Researcher: The target is an Imm26 family immunity protein: MKTLALSDHLAWRCEFSGDSIPDAINSGPTNRQAPQDFQSTSGRVVAKPKYGPGSLFAVPLNGGGYGVGLVARMSSKGILLGYFFAQRWAQVPMLSDVKNLSPNDSVLIGRFSYLGLKQGQWEVLGPMAGWVPEEWPMPVFARTEPITGRSIQVHYDDSDPSRRLGEEAVPGGDNEGKPEDGLMGAGYVENVLTGLLAQP

The starting binder is a nanobody: QVQLQESGGGLVQAGGSLRLSCAASAAVFEYFSFGWYRQAPGKERAAAAAASPDGRTRAADSVKGRFTISRDNAKNTVYLQMNSLKPEDTAVYYCAARLPFNGGRLYWGQGTQVTVSS

The predicted pose of the binder on its target:
């Protein structure tokens, strides 16, 4: 089980990567319009996603306050690409107050589980003003190969963070500048943002 | 943000032992992966050992069985126990830290000198 790692980021893999996330996402990106889906005649209507690429949302912090994240990409499998920012808010911010963000303002970047958004704990604020997906790239990701300790660079489809296109080994890499190949659970995001956004 | 301070380096005879410490000023210390790197004169910095948040550890082949990394989450401190030291272990030793999904950032200490005399 133990492996050699020179720039080791294997420690944080979502143990639920093979979990039932897909069974929580059985409709995928089929909610592409605003149809007359809210028909309260007799059955429950499948709720449309309240968010999409470019949506900002609030992440509740332990002990109070909020961080903010961005949905940069979505998949039909409940895997999203997200950027999470350094600013802490005492209350859920108004959308108009969350401005002038860039990828360099983020403290967490990577693929994450939609569950915080689906379950409603992460409040959707609305679309980022001036959203241009090219300004929020799909990163090249990295992991450390367990046996050799070599950096493995991993490539995902630009529009679908669940679709892995390929990977290659890079000798001696320290993985600097590349987010970890893995999936952030909602708990990881909440706990880590709480710590990172706490002020001395 | 994250500040790392190494200590415990010094001069030691071949076959001896040293224990390096890395005190971390980091929120959410328990989520960080830590490593010890070393840079010998005229060589590139290379990883020696790493410890994951879940307690798994790794060591480079050149030090396997001789160097042991450990971490103490209660003290926000990472250790490198170095046994059976050899002159080729002479290097500046650096503590490094990485928080998963933190944009690939790698935080470094300033280093501590270890010199192993023959």
């Amino acid at each position: 089980m133990k492996t050699l790692a020179l720039s080791d980021h294997l420690a944080w893999r979502c143990e639920f990567s093979g979990d039932s996330i897909p069974d929580a996402i059985n409709s995928g990106p089929t909610n592409r319009q605003a149809p007359q889906d809210f028909q309260s005649t007799s059955g429950r209507v499948v709720a449309k996603p309240k968010y999409g690429p470019g949506s900002l949302f609030a992440v509740p912090l332990n002990g109070g306050g909020y961080g903010v994240g961005l949905v940069a990409r979505m998949s039909s499998k409940g895997i999203l690409l997200g950027y999470f920012f350094a600013q802490r808010w005492a209350q859920v911010p108004m959308l108009s107050d969350v401005k002038n963000l860039s990828p360099n303002d983020s403290v967490l970047i990577g693929r994450f589980s939609y569950l915080g958004l689906k379950q409603g704990q992460w409040e959707v604020l609305g679309p980022m003003a001036g959203w241009v997906p090219e300004e929020w790239p799909m990163p090249v990701f990295a992991r450390t190969e367990p046996i050799t300790g070599r950096s493995i660079q991993v490539h995902y489809d630009d529009s679908d963070p669940s679709r892995r296109l390929g990977e290659e080994a890079v000798p001696g890499g320290d993985n600097e500048g590349k987010p970890e190949d893995g999936l952030m659970g909602a708990g990881y995001v909440e706990n880590v943002l709480t710590g990172l956004l706490a002020q001395p | 943000q994250v500040q790392l301070q190494e200590s415990g380096g010094g001069l030691v005879q071949a076959g001896g032992s040293l224990r390096l410490s890395c005190a971390a000023s980091a929120a959410v210390f328990e989520y960080f992966s830590f490593g010890w790197y070393r840079q010998a004169p005229g060589k590139e910095r290379a990883a020696a050992a790493a410890a994951s948040p879940d307690g798994r550890t790794r060591a480079a082949d050149s030090v396997k069985g001789r160097f042991t990394i450990s971490r103490d989450n209660a003290k926000n401190t990472v250790y490198l126990q170095m046994n059976s030291l050899k002159p080729e272990d002479t290097a500046v030793y650096y503590c490094a830290a990485r928080l998963p999904f933190n944009g690939g950032r790698l935080y470094w200490g300033q280093g501590t000198q270890v010199t192993v005399s023959s």

Where do they meet?

Modeller: Numbering each chain sequentially, the binder's CDR3 lies along target strand residues V107 and I109 and the loop around E180. CDR1 and CDR3 also reach helical residues from Y188 to L196. All structures and outcomes here are computed predictions about the interface, not measurements.

Researcher: What does F101Q do in CDR3?

Modeller: F101 rests against target E180, G182, M184 and Y188, while its backbone hydrogen-bonds to I109 and E180. Glutamine brings a large predicted loss. No reliable pose emerges, perhaps because a flexible amide cannot replace the ring's packing.

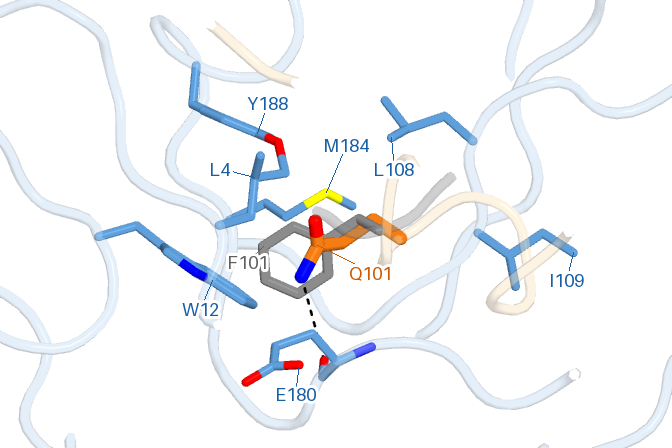
F101Q near target I109, E180 and Y188, with the old side chain gray, the new one orange and target residues blue. Only one of the repeated predictions is pictured each time, with dashes for its possible hydrogen bonds; some don't hold up in repeat predictions, and the text doesn't count them.

Researcher: And F101G, removing that same side chain?

Modeller: This mutant is expected to be a much weaker binder than the start, and its placement is uncertain. Glycine can still form backbone hydrogen bonds, so those alone seem insufficient.

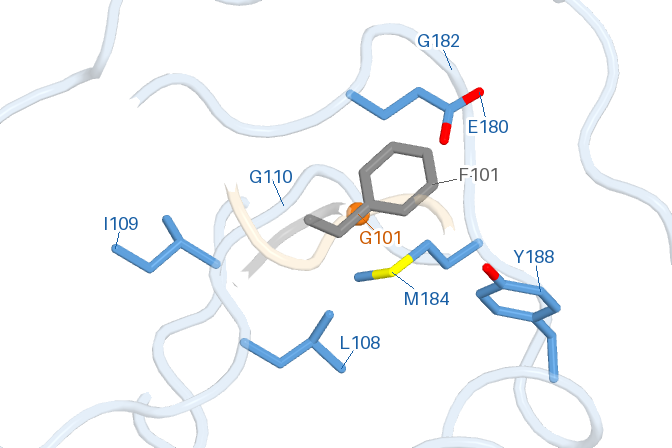
F101G beside target G182, M184 and Y188.

Researcher: What about R58K in CDR2?

Modeller: R58 only grazes target L10. Lysine is predicted to boost binding, and this mutant becomes the running best. The pose shifts, with K58 forming a salt bridge to target E145 and leaning on I147. Binder A47 and A50 gain contact with I147 and P146 respectively, while P100 loses its packing on target E180 and G104 its backbone bond to G177. Since the charge is unchanged, lysine's slimmer tip probably fits this patch better.

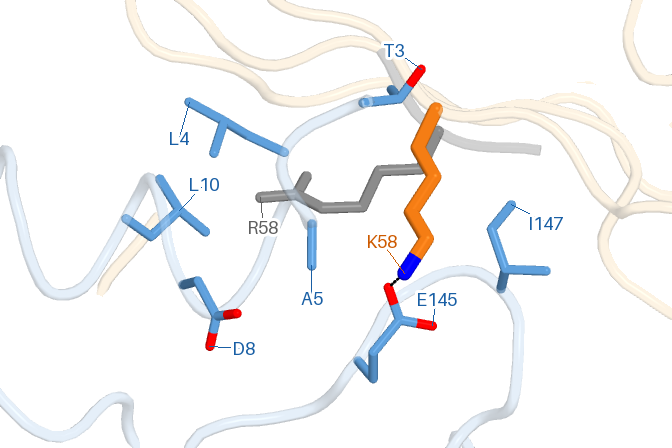
R58K with target L10, E145 and I147.

Researcher: Keeping K58, what does G104N do?

Modeller: G104, in CDR3, brushes target G177, K178 and P179. Predicted binding is essentially unchanged, so the substitution is not kept. Asparagine lies against N175 and hydrogen-bonds to the target backbone there and at K178, but binder V28 loses contact with target G195, possibly offsetting that.

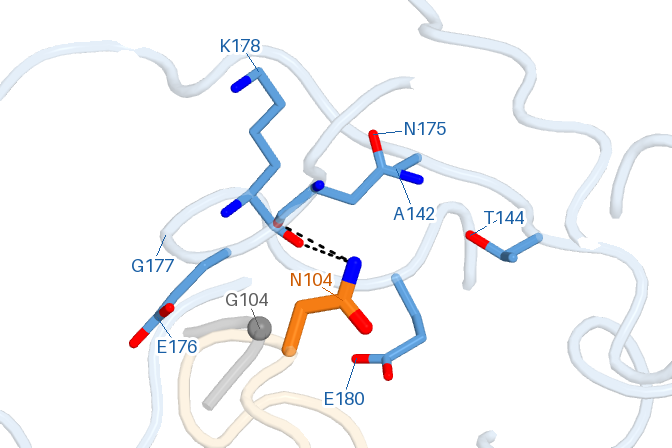
G104N beside target N175, G177 and K178.

Researcher: Suppose A50W, G103W and G104N come together?

Modeller: A50 in CDR2 touches target P146, and both glycines skim the loop around G177 and K178. The result is a predicted gain, and all three join K58 in the running best. In a shifted pose, W50 still meets P146. W103 contacts target Y83, I109, G177 and P179 and hydrogen-bonds to S106, while N104 touches N175 and bonds to K178's backbone. The broad indole at 103 plausibly fills unused space, though neither tryptophan's contribution is isolated.

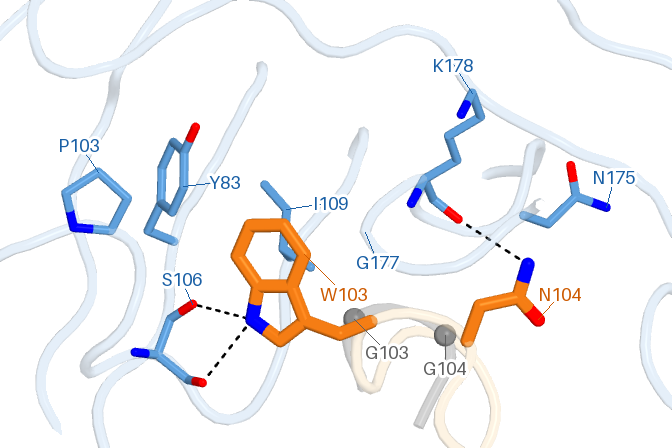
G103W and G104N among target Y83, S106, I109 and N175.

Researcher: On that background, how does S33Y fare?

Modeller: S33, in CDR1, has no consistent target contact. Tyrosine is predicted to diminish binding sharply. It finds no stable partner either, and the binder moves, separating K58 from target E145 and W103 from Y83. Its bulk may disturb how the binder's loops sit.

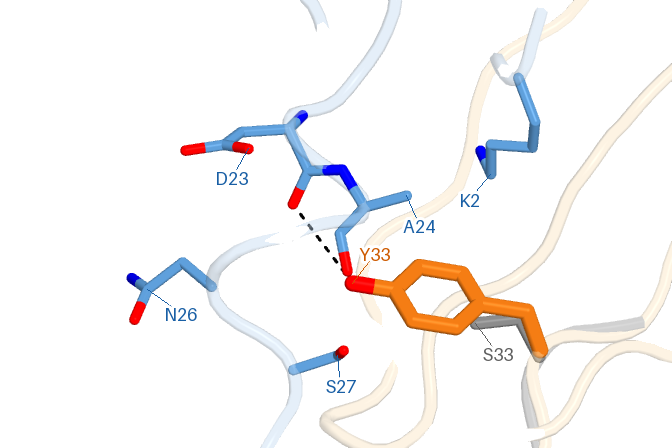
S33Y near target D23, A24 and N26, with the old binder laid onto the new pose.

Researcher: What happens with F101L?

Modeller: In the running best, F101 has its original partners plus target L183. Leucine gives a large predicted loss, with no dependable pose. Hydrophobicity alone apparently cannot stand in for the flat ring.

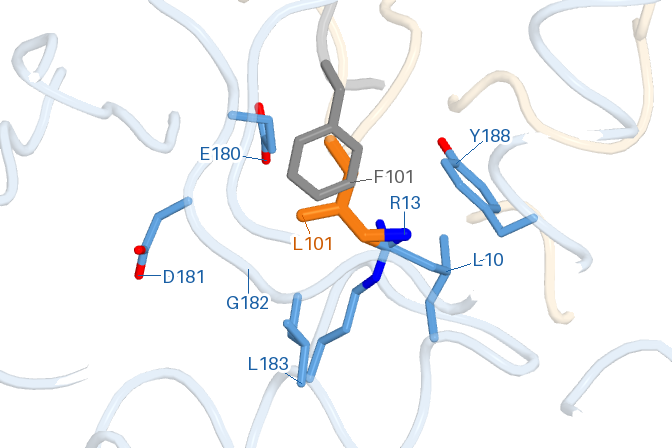
F101L with target E180, L183 and Y188.

Researcher: And P100F, next door?

Modeller: P100's backbone hydrogen-bonds to target Y188. A much weaker binder is expected, and its position is unresolved. Proline may hold CDR3 in shape, or phenylalanine may simply lack room.

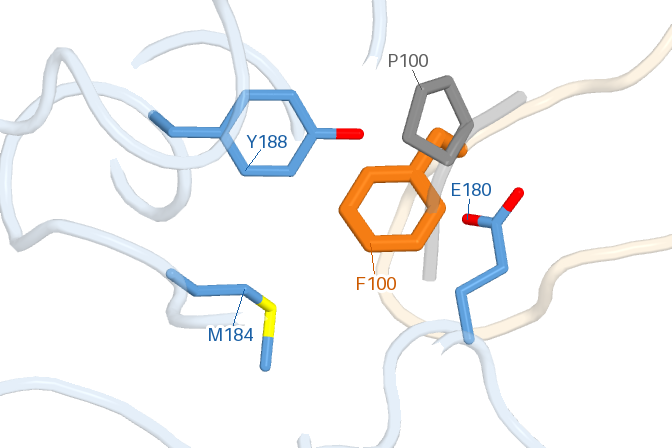
P100F laid onto the earlier pose, beside target E180, M184 and Y188.

Researcher: How about F101N?

Modeller: Replacing the ring that spans target M184 and Y188 is predicted to diminish binding greatly. There is no trustworthy pose, but a small polar amide probably suits those largely nonpolar side chains poorly.

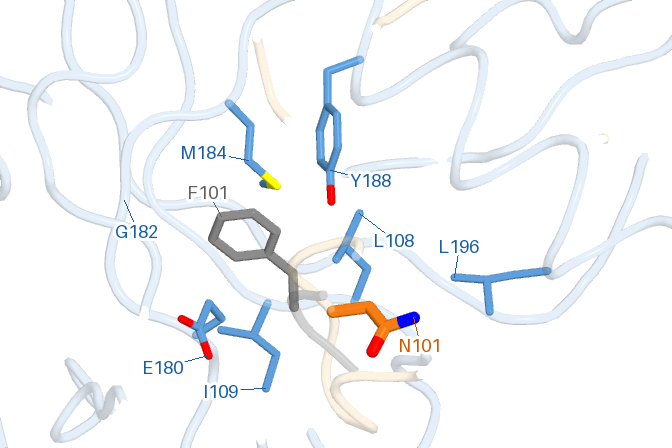
F101N near target I109, M184 and Y188.

Researcher: What of W50Y, S52E and L99Y together?

Modeller: W50 meets target P146, S52 in CDR2 has no regular partner, and L99 in CDR3 nestles against V192 and L196. The predicted loss is large, and the mutant cannot be placed reliably. Tyrosine might crowd the target helix, but any of the three could be responsible.

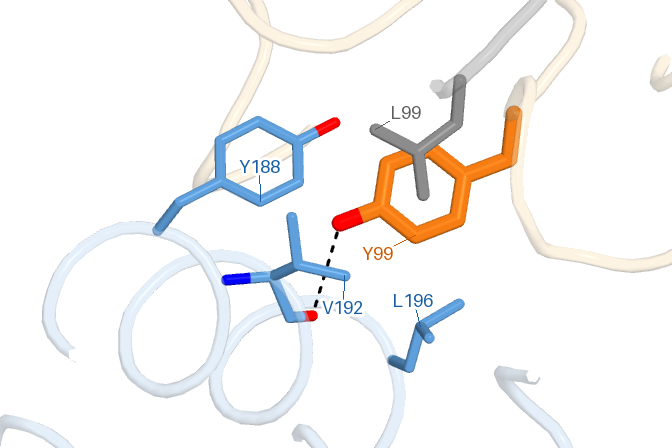
L99Y beside target Y188, V192 and L196.

Researcher: What does N102I change?

Modeller: N102 in CDR3 hydrogen-bonds to the backbone of target V107. This mutant is expected to be a far weaker binder. Its pose is uncertain, though isoleucine's lack of a polar group for that strand is a likely cause.

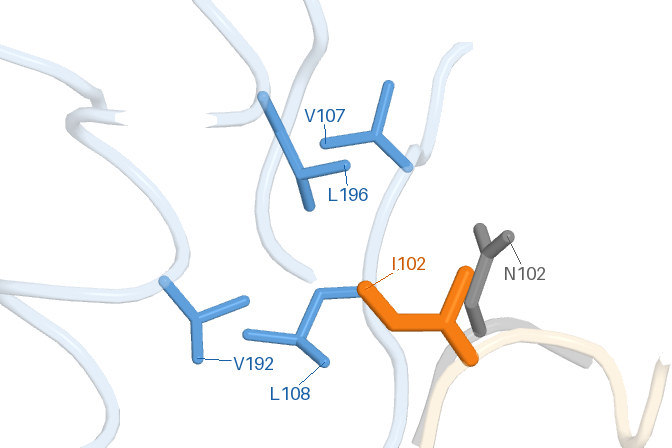
N102I near target V107 and L108.

Researcher: And D54G with F101Y and N104L?

Modeller: D54 in CDR2 makes no lasting contact, F101 sits by target G182 and Y188, and N104 engages N175 and K178. Together the substitutions are predicted to diminish binding heavily, leaving no clear pose. Tyrosine's hydroxyl may not fit, and leucine's side chain cannot hydrogen-bond, but their effects cannot be separated.

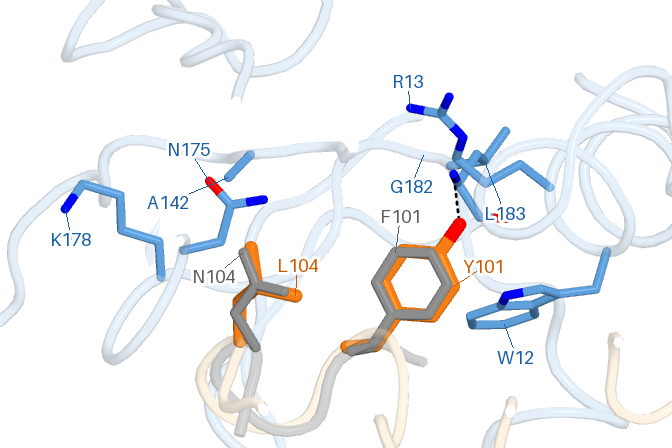
F101Y and N104L with target N175, K178 and G182.

Researcher: How does F101W compare?

Modeller: It enlarges the ring lying between the target's E180 loop and Y188. That means a large predicted loss and an unsettled pose. Aromatic character seems insufficient, and the indole may be too big.

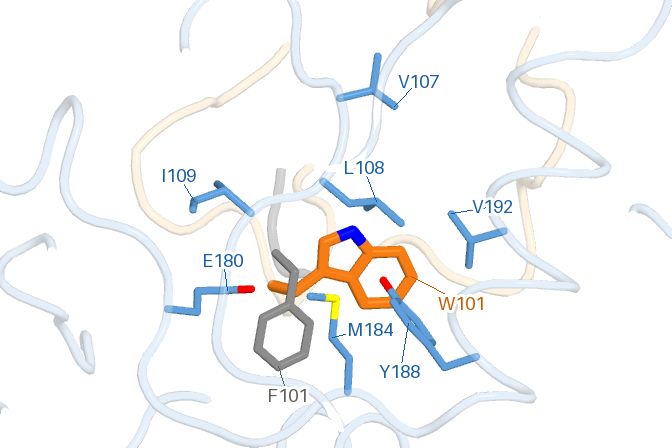
F101W laid onto the earlier pose, among target E180, M184 and Y188.

Researcher: What about G55D, L99Q and F101V?

Modeller: G55 in CDR2 lacks a stable partner, while L99 covers target V192 and L196, and F101 covers M184 and Y188. The mutant is expected to be a much weaker binder, with no reliable placement. Poorer nonpolar packing is plausible, without singling out one substitution.

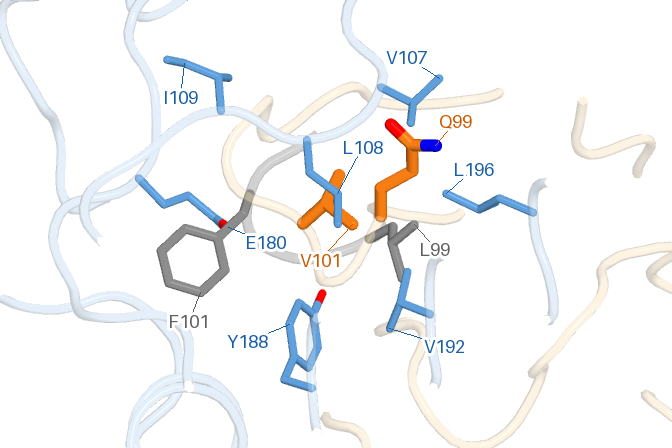
F101V and L99Q laid onto the earlier pose, near target Y188, V192 and L196.

Researcher: Suppose we combine W50A, L99F and F101G?

Modeller: The old residues touch target P146, the helix at V192 and L196, and the E180 loop, respectively. A steep predicted loss follows. In the shifted pose, F99 contacts V192, G195 and L196, but A50 and G101 only skim the target. Binder S52 reaches target W12 and K58 reaches P146, while A27, Y31 and P100 lose contacts with the helix. Removing the ring at 101 could suffice, given how F101G fares alone.

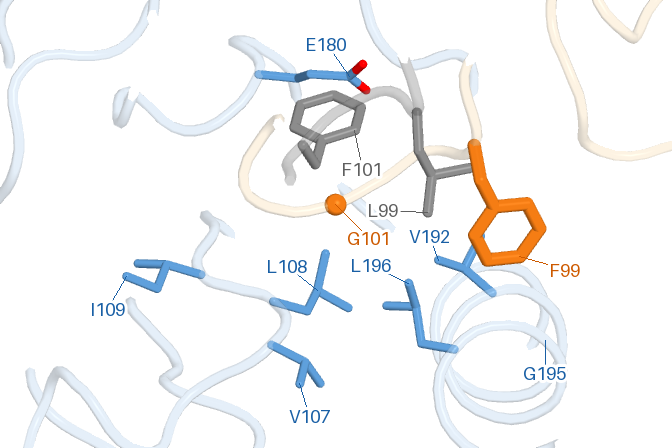
F101G and L99F with target V107, V192 and L196.

Researcher: And R56L, F101R and N102S?

Modeller: R56 in CDR2 has no persistent contact, F101 bonds through its backbone to target I109 and E180, and N102 bonds to V107. This set is predicted to diminish binding severely. The pose shifts, L56 remains unengaged and S102 keeps the V107 bond. R101 touches G182 and M184 but lacks both backbone bonds and the Y188 contact. Binder P100 regains target E180, while W103 loses Y83. Arginine fitting poorly is a reasonable but unisolated explanation.

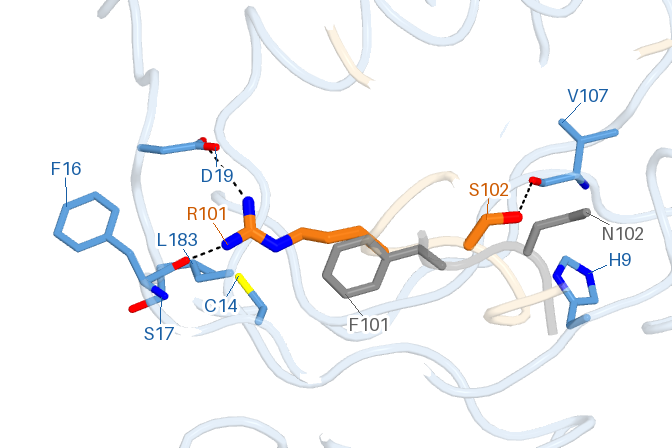
F101R and N102S near target V107 and L183.

Researcher: Which design comes out best overall?

Modeller: The one carrying A50W, R58K, G103W and G104N, expected to be a much stronger binder than the start, with a confidently predicted interface: QVQLQESGGGLVQAGGSLRLSCAASAAVFEYFSFGWYRQAPGKERAAAAWASPDGRTKAADSVKGRFTISRDNAKNTVYLQMNSLKPEDTAVYYCAARLPFNWNRLYWGQGTQVTVSS

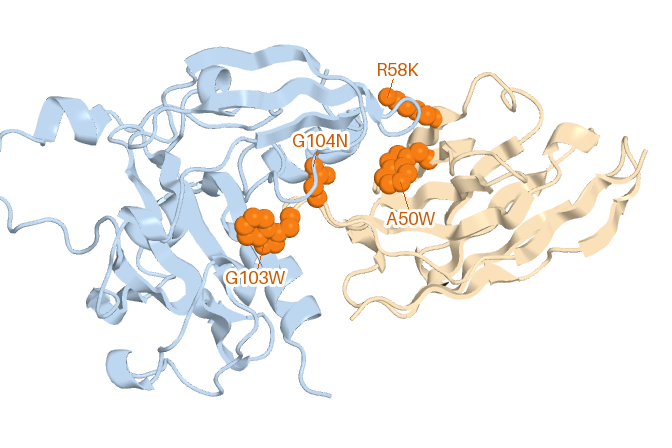
The whole final complex, with the target pale blue, the binder pale orange and side chains that differ from the start as orange spheres.

Researcher: What does this target want from a binder?

Modeller: The predictions favor a CDR3 built around phenylalanine at 101, its ring against target M184 and Y188 and its backbone paired with I109. Beside it they favor proline at 100 and a hydrogen-bonding side chain at 102, with L99 and Y31 covering the target helix. They also favor lysine at 58, facing target E145 and I147, and the combination of tryptophans at 50 and 103 with asparagine at 104. They argue against tyrosine at 33, phenylalanine at 100, isoleucine at 102 and every replacement tried for F101, even hydrophobic or aromatic ones.